Side-chain substitutions in a nanobody against acyl carrier protein

The target was acyl carrier protein from Alphaproteobacteria: MSADNVFQRLSQVISRELGCDISDIHRDTSADDIDGWDSLAHARLILKIEEVFDLRLPGDKLFELDNVGDLVVLVSDAQG

The starting nanobody, numbered sequentially along its chain, was: EVQLQASGGGFVQPGGSLRLSCAASGYTLDDAIIGWFRQAPGKEREFVSAIIIYDGDRTYYADSVKGRFTISRDNSKNTVYLQMNSLRAEDTATYYCAPAVVRGGGLRILGFDYWGQGTQVTVSS

Modelled complex:
Amino acid sequence: MSADNVFQRLSQVISRELGCDISDIHRDTSADDIDGWDSLAHARLILKIEEVFDLRLPGDKLFELDNVGDLVVLVSDAQG
Amino acid sequence: EVQLQASGGGFVQPGGSLRLSCAASGYTLDDAIIGWFRQAPGKEREFVSAIIIYDGDRTYYADSVKGRFTISRDNSKNTVYLQMNSLRAEDTATYYCAPAVVRGGGLRILGFDYWGQGTQVTVSS
Repeated sequence: MSADNVFQRLSQVISRELGCDISDIHRDTSADDIDGWDSLAHARLILKIEEVFDLRLPGDKLFELDNVGDLVVLVSDAQG
Repeated sequence: EVQLQASGGGFVQPGGSLRLSCAASGYTLDDAIIGWFRQAPGKEREFVSAIIIYDGDRTYYADSVKGRFTISRDNSKNTVYLQMNSLRAEDTATYYCAPAVVRGGGLRILGFDYWGQGTQVTVSS
């Protein structure tokens, strides 16, 4: 899956789980840019991402991401 | 301010084991992300392990500790544990536990803040 396809799919997951407008999600978006993206919501999101993409995200990098773009890279790398 | 206390450190020979505790007081560890980090003198703090407590437990490990360390929790004691087996000299560090929090100011999607005092683990031969 291309990085653009991963971004689009990931944005759909974020929008669905957080209830935000997908047009508000950009690669430089951080959690404080989106209402309701607290630590509990992030836990839910991590689990949903692993489910949707059928993968396990690496712990070394998972908890040091700055923005959605970093998350796209992490998911893309985990796919292979 | 979150009240987490790391404890259980000590001196151990290579190959030995220790169990660290991260106890919350006045705070329930439901639907939380708790992480263990360590810092050796002159080095940056590094990720060790995390547990997502949400609809079951999901655990994560740094590659350097996989197969040797196990993170777990005890609901009845409001405590997260880090079981450290097959310890090596490079595991020597101050170990910290912290909750994951969302930070204002856009520094990270999720950060670990409110570090309490750490507990020293020394592995020496």

All structures and binding outcomes here were computed, and none was measured in an experiment.

The first candidate carried Gly106Ala and Leu110Ile, both in CDR3, and was predicted to be neutral. Gly106 had only grazed target Ser30, whereas the alanine made a backbone hydrogen bond to target Asp32, and Ile110 gained packing on target His42 and Phe63. The binder's Asp63, however, lost its backbone hydrogen bond to target Asp60, perhaps offsetting the gains. The starting design remained the incumbent, the best so far.

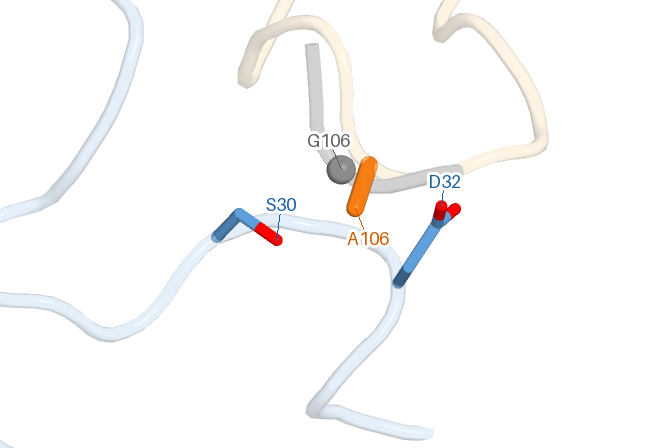
Gly106Ala is shown by target Ser30 and Asp32, with old side chains gray, new ones orange and target residues blue. Here and below, any dashes link polar atoms that lie close in one sampled model; the text counts only contacts that most of the models share.

With Ile52Tyr in CDR2 and Gly106Arg in CDR3, predicted affinity fell steeply. Ile52 had rested against Ala43 and Ile46 on a target helix, but the candidate could not be placed on the target with confidence. Either larger side chain may have been hard to accommodate, and neither was kept.

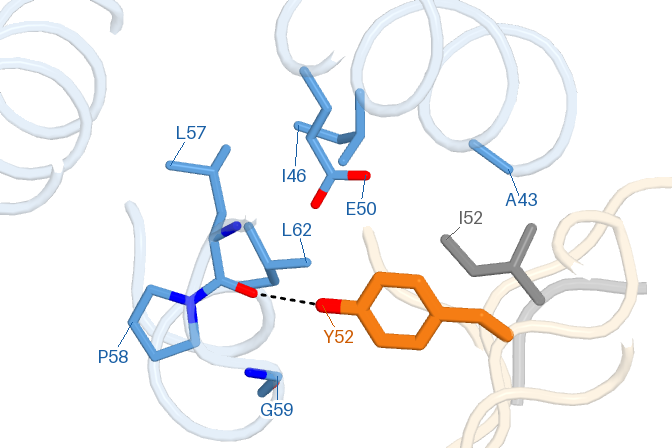
Ile52Tyr is shown with target residues including Ala43, Ile46, Glu50 and Leu62.

The CDR1 substitutions Asp31Gln and Ala32Pro were predicted to boost binding. Asp31 had lain against target Leu40, while the glutamine only brushed target Ser39. Pro32 packed on both, where the alanine had made no lasting contact, and binder Arg108 gained a hydrogen bond to the backbone of target Glu64. A nonpolar ring plausibly suited the leucine better than a carboxylate had, although the substitutions were not tested separately. This candidate became the incumbent.

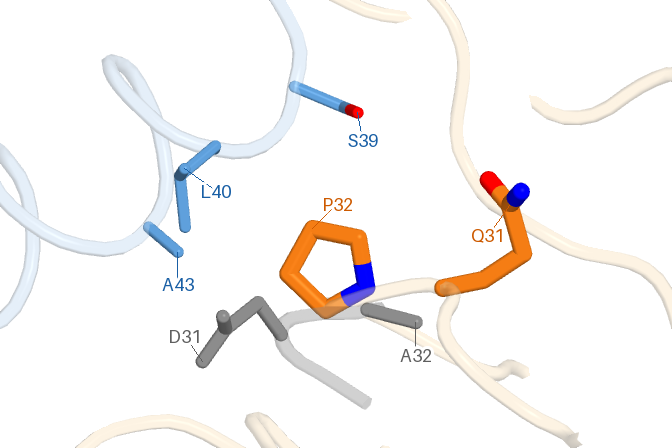
Asp31Gln and Ala32Pro are shown with target Ser39, Leu40 and Ala43.

Next came Tyr54Val in CDR2 with Ala100Leu and Gly105Ala in CDR3, and the modelled interaction got stronger. The pose shifted. Val54 kept the tyrosine's contacts with target Arg44 and Leu47 but gave up Leu40, and Leu100 reached target Phe63, which the alanine had not. In place of the glycine's backbone hydrogen bond to target Asp32, Ala105 nestled against target Trp37, Leu65 and Asn67 and bonded backbone to backbone with Leu65. The added nonpolar packing by CDR3 may have helped, but no substitution could be credited alone. All three were carried forward.

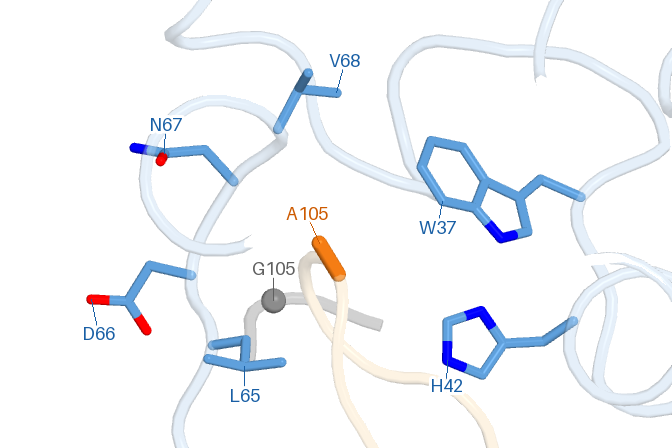
Gly105Ala is shown near target Trp37, His42, Leu65 and Asn67, with the old binder laid onto the new pose.

Ile52Thr together with Leu100Val was predicted to be strongly deleterious. The incumbent's Ile52 packed on target Ile46 and Leu47, whereas the smaller, more polar threonine hardly reached Ala43 on the same helix. Val100 still met target Phe63, so the lost hydrophobic contact at position 52 seemed the likelier cause.

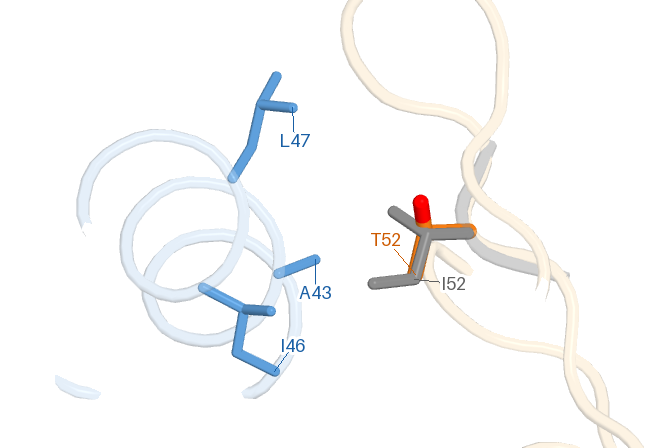
Ile52Thr is shown with target Ala43, Ile46 and Leu47.

Arg58Leu in CDR2 and Gly104Asp in CDR3 were predicted to diminish binding sharply. Arg58 had packed on target Leu47 and Arg56 and formed a salt bridge with target Glu50, and leucine retained only the Leu47 contact. Asp104 lost the glycine's backbone hydrogen bond with target Ala31 and lay near acidic target Asp32. The missing salt bridge was a plausible cause, though the added negative charge could have contributed.

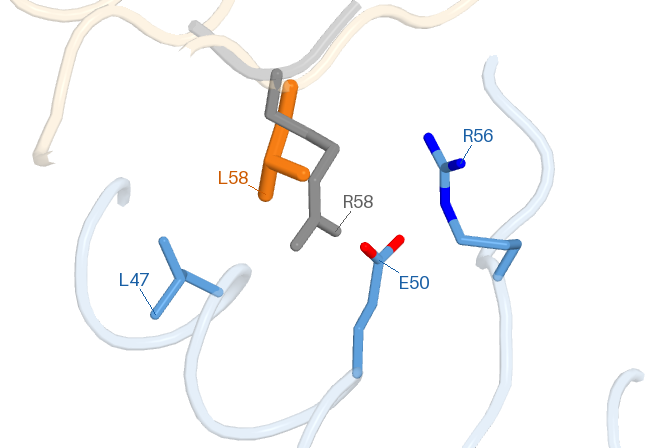
Arg58Leu is shown with target Leu47, Glu50 and Arg56.

A candidate combining Ile53Leu and Asp55Gly in CDR2 with Arg108Tyr in CDR3 left predicted affinity essentially unchanged. Binder positions 53 and 55 made no persistent contact before or after, and in this pose both arginine and tyrosine at 108 merely skimmed target Phe63. Side chains so little engaged probably had little to gain or lose. The incumbent stayed.

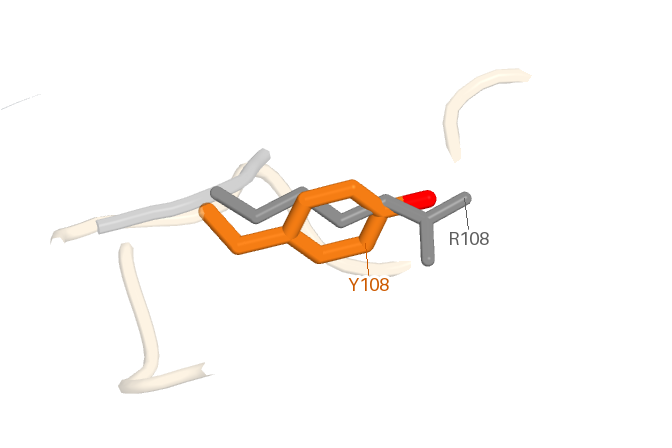
Arg108Tyr is shown, with no target residue close enough to be drawn.

Under Ile52Gly, Leu100Phe and Leu107Phe, the modelled interaction got much weaker. Gly52 had no side chain with which to cover target Ile46 and Leu47. Phe100 still packed on target Phe63, and Phe107 kept the leucine's contacts with target His42 and Phe63 and its backbone bond with target Leu62. Elsewhere, binder Tyr60 lost its hydrogen bond to target Glu50. Stripping position 52 probably hurt, although crowding by the new rings could not be excluded.

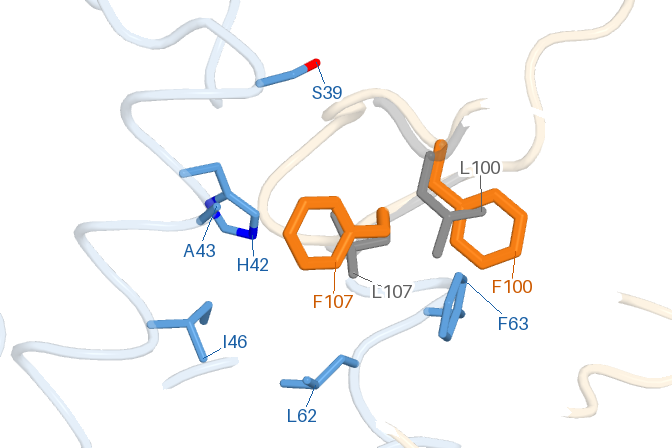
Leu100Phe and Leu107Phe are shown with target residues including His42, Ile46, Leu62 and Phe63.

Predicted affinity fell when Ile52Thr was paired with Leu107Gly. The pose moved, and Thr52 lay on target Phe63 instead of Ile46 and Leu47. Gly107 surrendered the leucine's packing on target His42, Leu62 and Phe63. Threonine at 52 had now failed with different partners, which strengthened the suspicion that isoleucine mattered there.

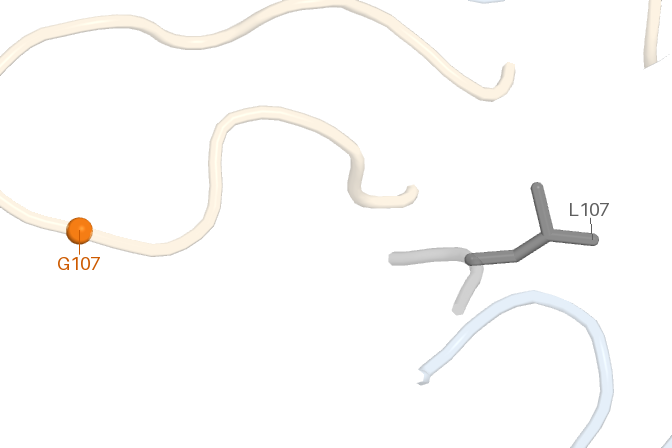
Leu107Gly is shown with the old binder laid onto the new pose and no target residue near enough to draw.

The CDR3 pair Gly106Ser and Arg108Lys was predicted to be neutral. Lys108 packed on target Glu64 and formed a salt bridge with target Asp66, contacts the incumbent's arginine lacked. Ser106, however, lost the glycine's backbone hydrogen bond with target Leu65, as did binder Gly104 with target Ala31. Gains and losses apparently balanced, and the pair was not adopted.

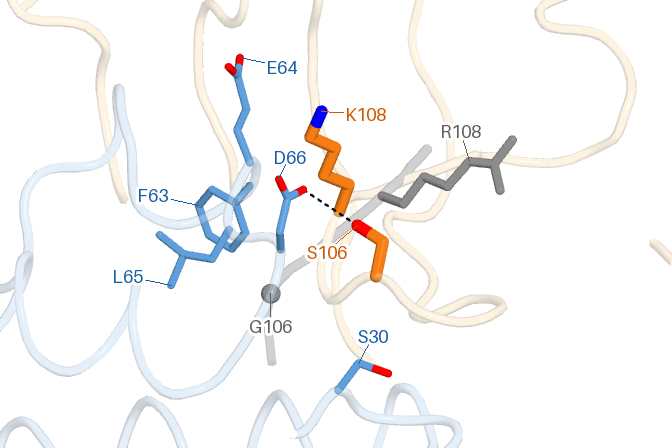
Gly106Ser and Arg108Lys are shown near target Ser30, Glu64, Leu65 and Asp66, with the old binder laid onto the new pose.

Gly104Asp with Ala105Val made no appreciable difference to predicted binding, so the incumbent stood. Both new residues only grazed target Asp32, giving up the backbone bonds with target Ala31 and Leu65 and the packing around target Trp37. Meanwhile binder Ile33, Ala50 and Tyr60 closed on target Phe63, perhaps in compensation. Because Asp104 was tolerated here, Arg58Leu became the likelier cause of the earlier steep fall.

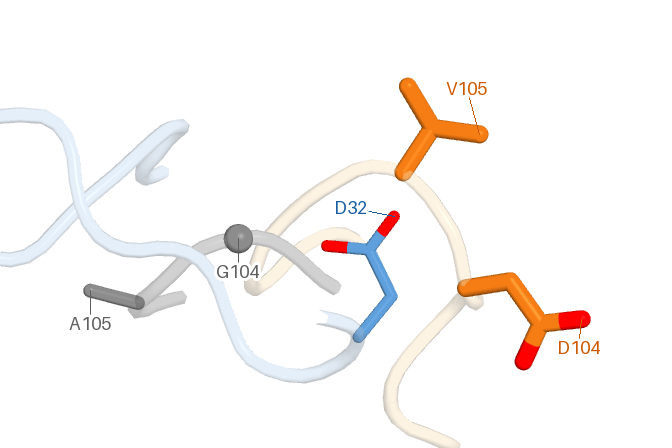
Gly104Asp and Ala105Val are shown by target Asp32, with the old binder laid onto the new pose.

Arg103Lys and Leu107Asn, both in CDR3, were predicted to be beneficial. Lys103 lost the arginine's faint contact with target Leu65, and Asn107 abandoned the leucine's site on target His42, Leu62 and Phe63 to sit loosely by target Asp66. These local losses did not explain the gain, but the pose also shifted. Binder Ile33, Ala50 and Tyr60 now packed on target Phe63, while binder Arg108, Ile109 and Leu110 engaged the target's loop from Phe63 to Asn67. The substitutions may have acted by rearranging CDR3, and the candidate became the incumbent.

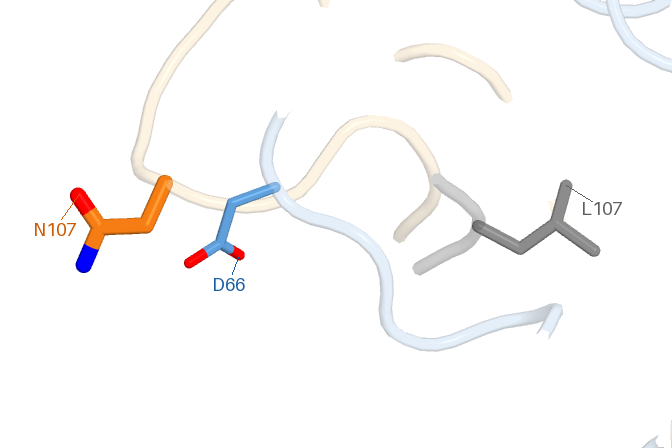
Leu107Asn is shown by target Asp66, with the old binder laid onto the new pose.

With Val101Phe and Arg108Gln in CDR3, the modelled interaction got weaker. Binder position 101 stayed at the fringe of target Ser39. Arg108, however, now had a salt bridge with target Asp66 and a hydrogen bond to the backbone of target Glu64, and uncharged glutamine kept neither. Position 108 had tolerated tyrosine in the earlier pose, so its charge seemed to matter once it faced this acidic loop.

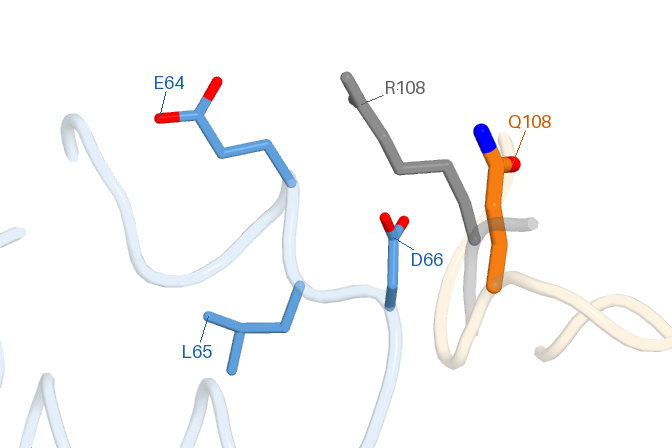
Arg108Gln is shown with target Glu64, Leu65 and Asp66.

The conservative substitutions Ile52Val and Val102Leu were predicted to diminish binding. Val52 kept target Ala43 and Leu47 and picked up Phe63, but lost Ile46. Leu102 preserved a backbone hydrogen bond to target Ser39 while its packing moved from target Asp38 and Ser39 to Ala31, Trp37 and His42. Binder Ile109 and Leu110 also lost contacts. Either the shorter side chain at 52 or the longer one at 102 could have disturbed the fit.

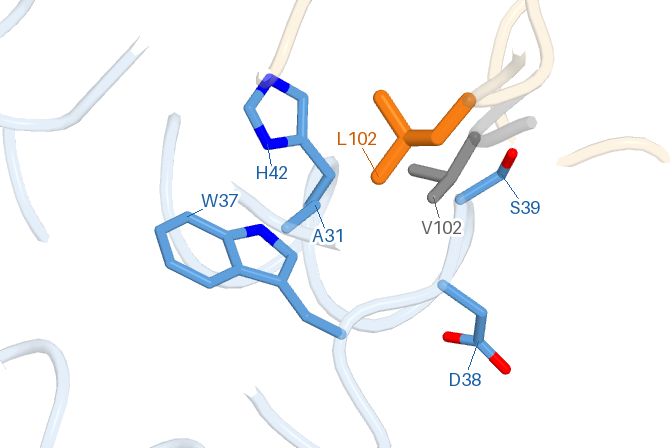
Val102Leu is shown with target Ala31, Trp37, Asp38, Ser39 and His42.

Gly104Val combined with Arg108Thr was predicted to be deleterious. Gly104 had scarcely met target Asp32, so little direct contact was lost when valine made none. Thr108, short and uncharged, forfeited the arginine's bonds to target Glu64 and Asp66. As with glutamine, this pointed to a need for positive charge and reach, though valine may also have constrained the loop.

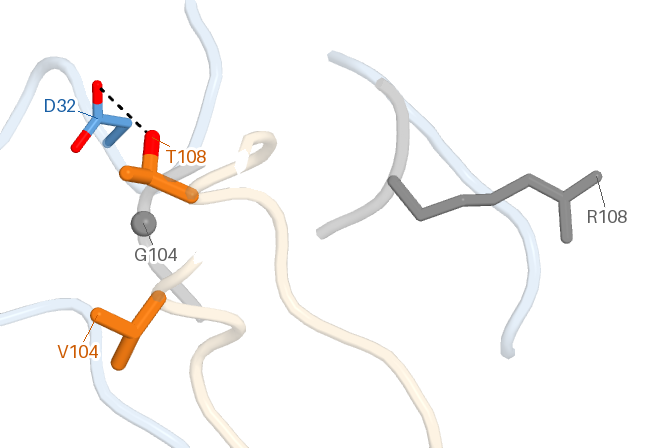
Gly104Val and Arg108Thr are shown with target Asp32, the old binder laid onto the new pose.

Predicted affinity fell with Val54Asn and Leu100Ile. Asn54 still lay on target Leu47 and Ile100 on target Phe63, so the contacts offered no clear explanation. A polar amide may have been a poorer neighbour for leucine, or the earlier branching of isoleucine may have fitted the ring less well.

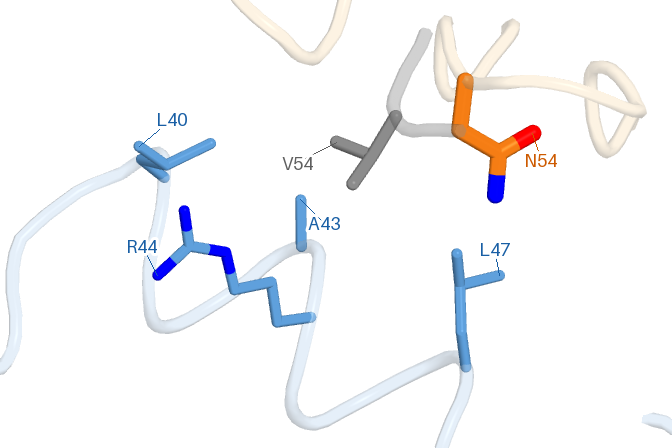
Val54Asn is shown with target Leu40, Ala43, Arg44 and Leu47.

Pro32Asp with Arg58Gln made the modelled interaction far weaker. The binder's new Asp32 lost the proline's packing on target Ser39 and Leu40. Gln58 still touched target Leu47 and hydrogen-bonded to target Glu50, but could not form a salt bridge. Both changes were plausible causes, and the result matched the earlier large fall when Arg58 was replaced.

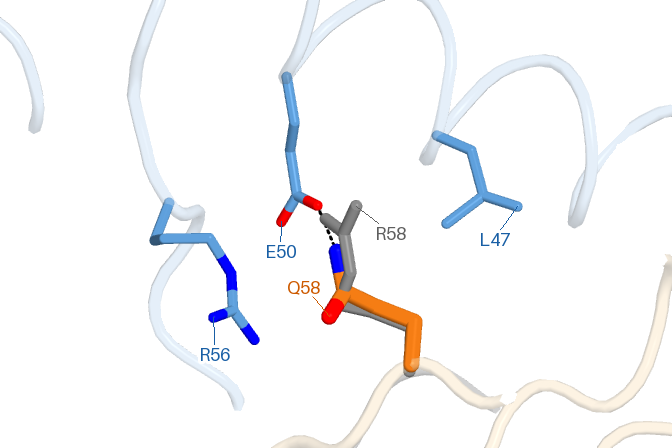
Arg58Gln is shown with target Leu47, Glu50 and Arg56.

The best design overall was the incumbent carrying Asp31Gln, Ala32Pro, Tyr54Val, Ala100Leu, Arg103Lys, Gly105Ala and Leu107Asn. It had a confidently modelled interface and was predicted to bind far better than the start.

Its sequence was: EVQLQASGGGFVQPGGSLRLSCAASGYTLDQPIIGWFRQAPGKEREFVSAIIIVDGDRTYYADSVKGRFTISRDNSKNTVYLQMNSLRAEDTATYYCAPLVVKGAGNRILGFDYWGQGTQVTVSS

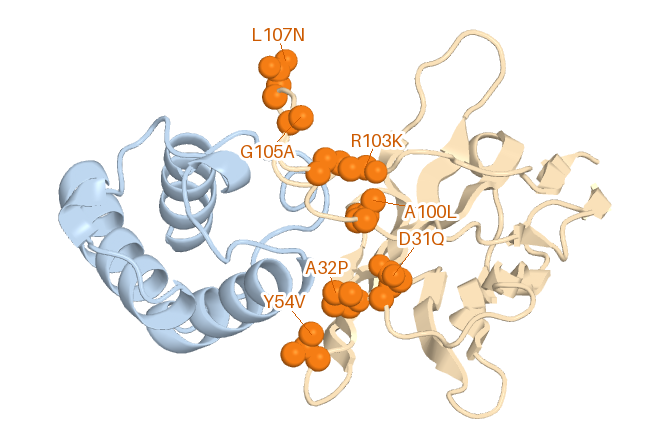
The final complex is shown with the target pale blue, the binder pale orange and the side chains that differ from the start as orange spheres.

The predictions favored nonpolar cover for the target's helical face, with binder Pro32 on Ser39 and Leu40, Ile52 on Ala43, Ile46 and Leu47, and Val54 on Leu47. Target Phe63 was enclosed by binder Ile33, Phe47, Ala50, Tyr60, Leu100 and Leu110, while binder Val102 met target Asp38 and Ser39, and binder Ile109 lay along target Leu65 to Asn67. Around this core, the predictions favored long, positively charged side chains facing the target's acids: binder Arg58 at Glu50, supported by a hydrogen bond from binder Tyr60, and binder Arg108 at Glu64 and Asp66.

The changes to avoid, as inferred from candidates that all carried several substitutions, were shrinking or enlarging the binder's Ile52, removing its charge at 58 or, in the final pose, at 108, and putting acidic or polar groups against target Leu40 and Leu47. Binder positions 53, 55 and 104 looked more permissive.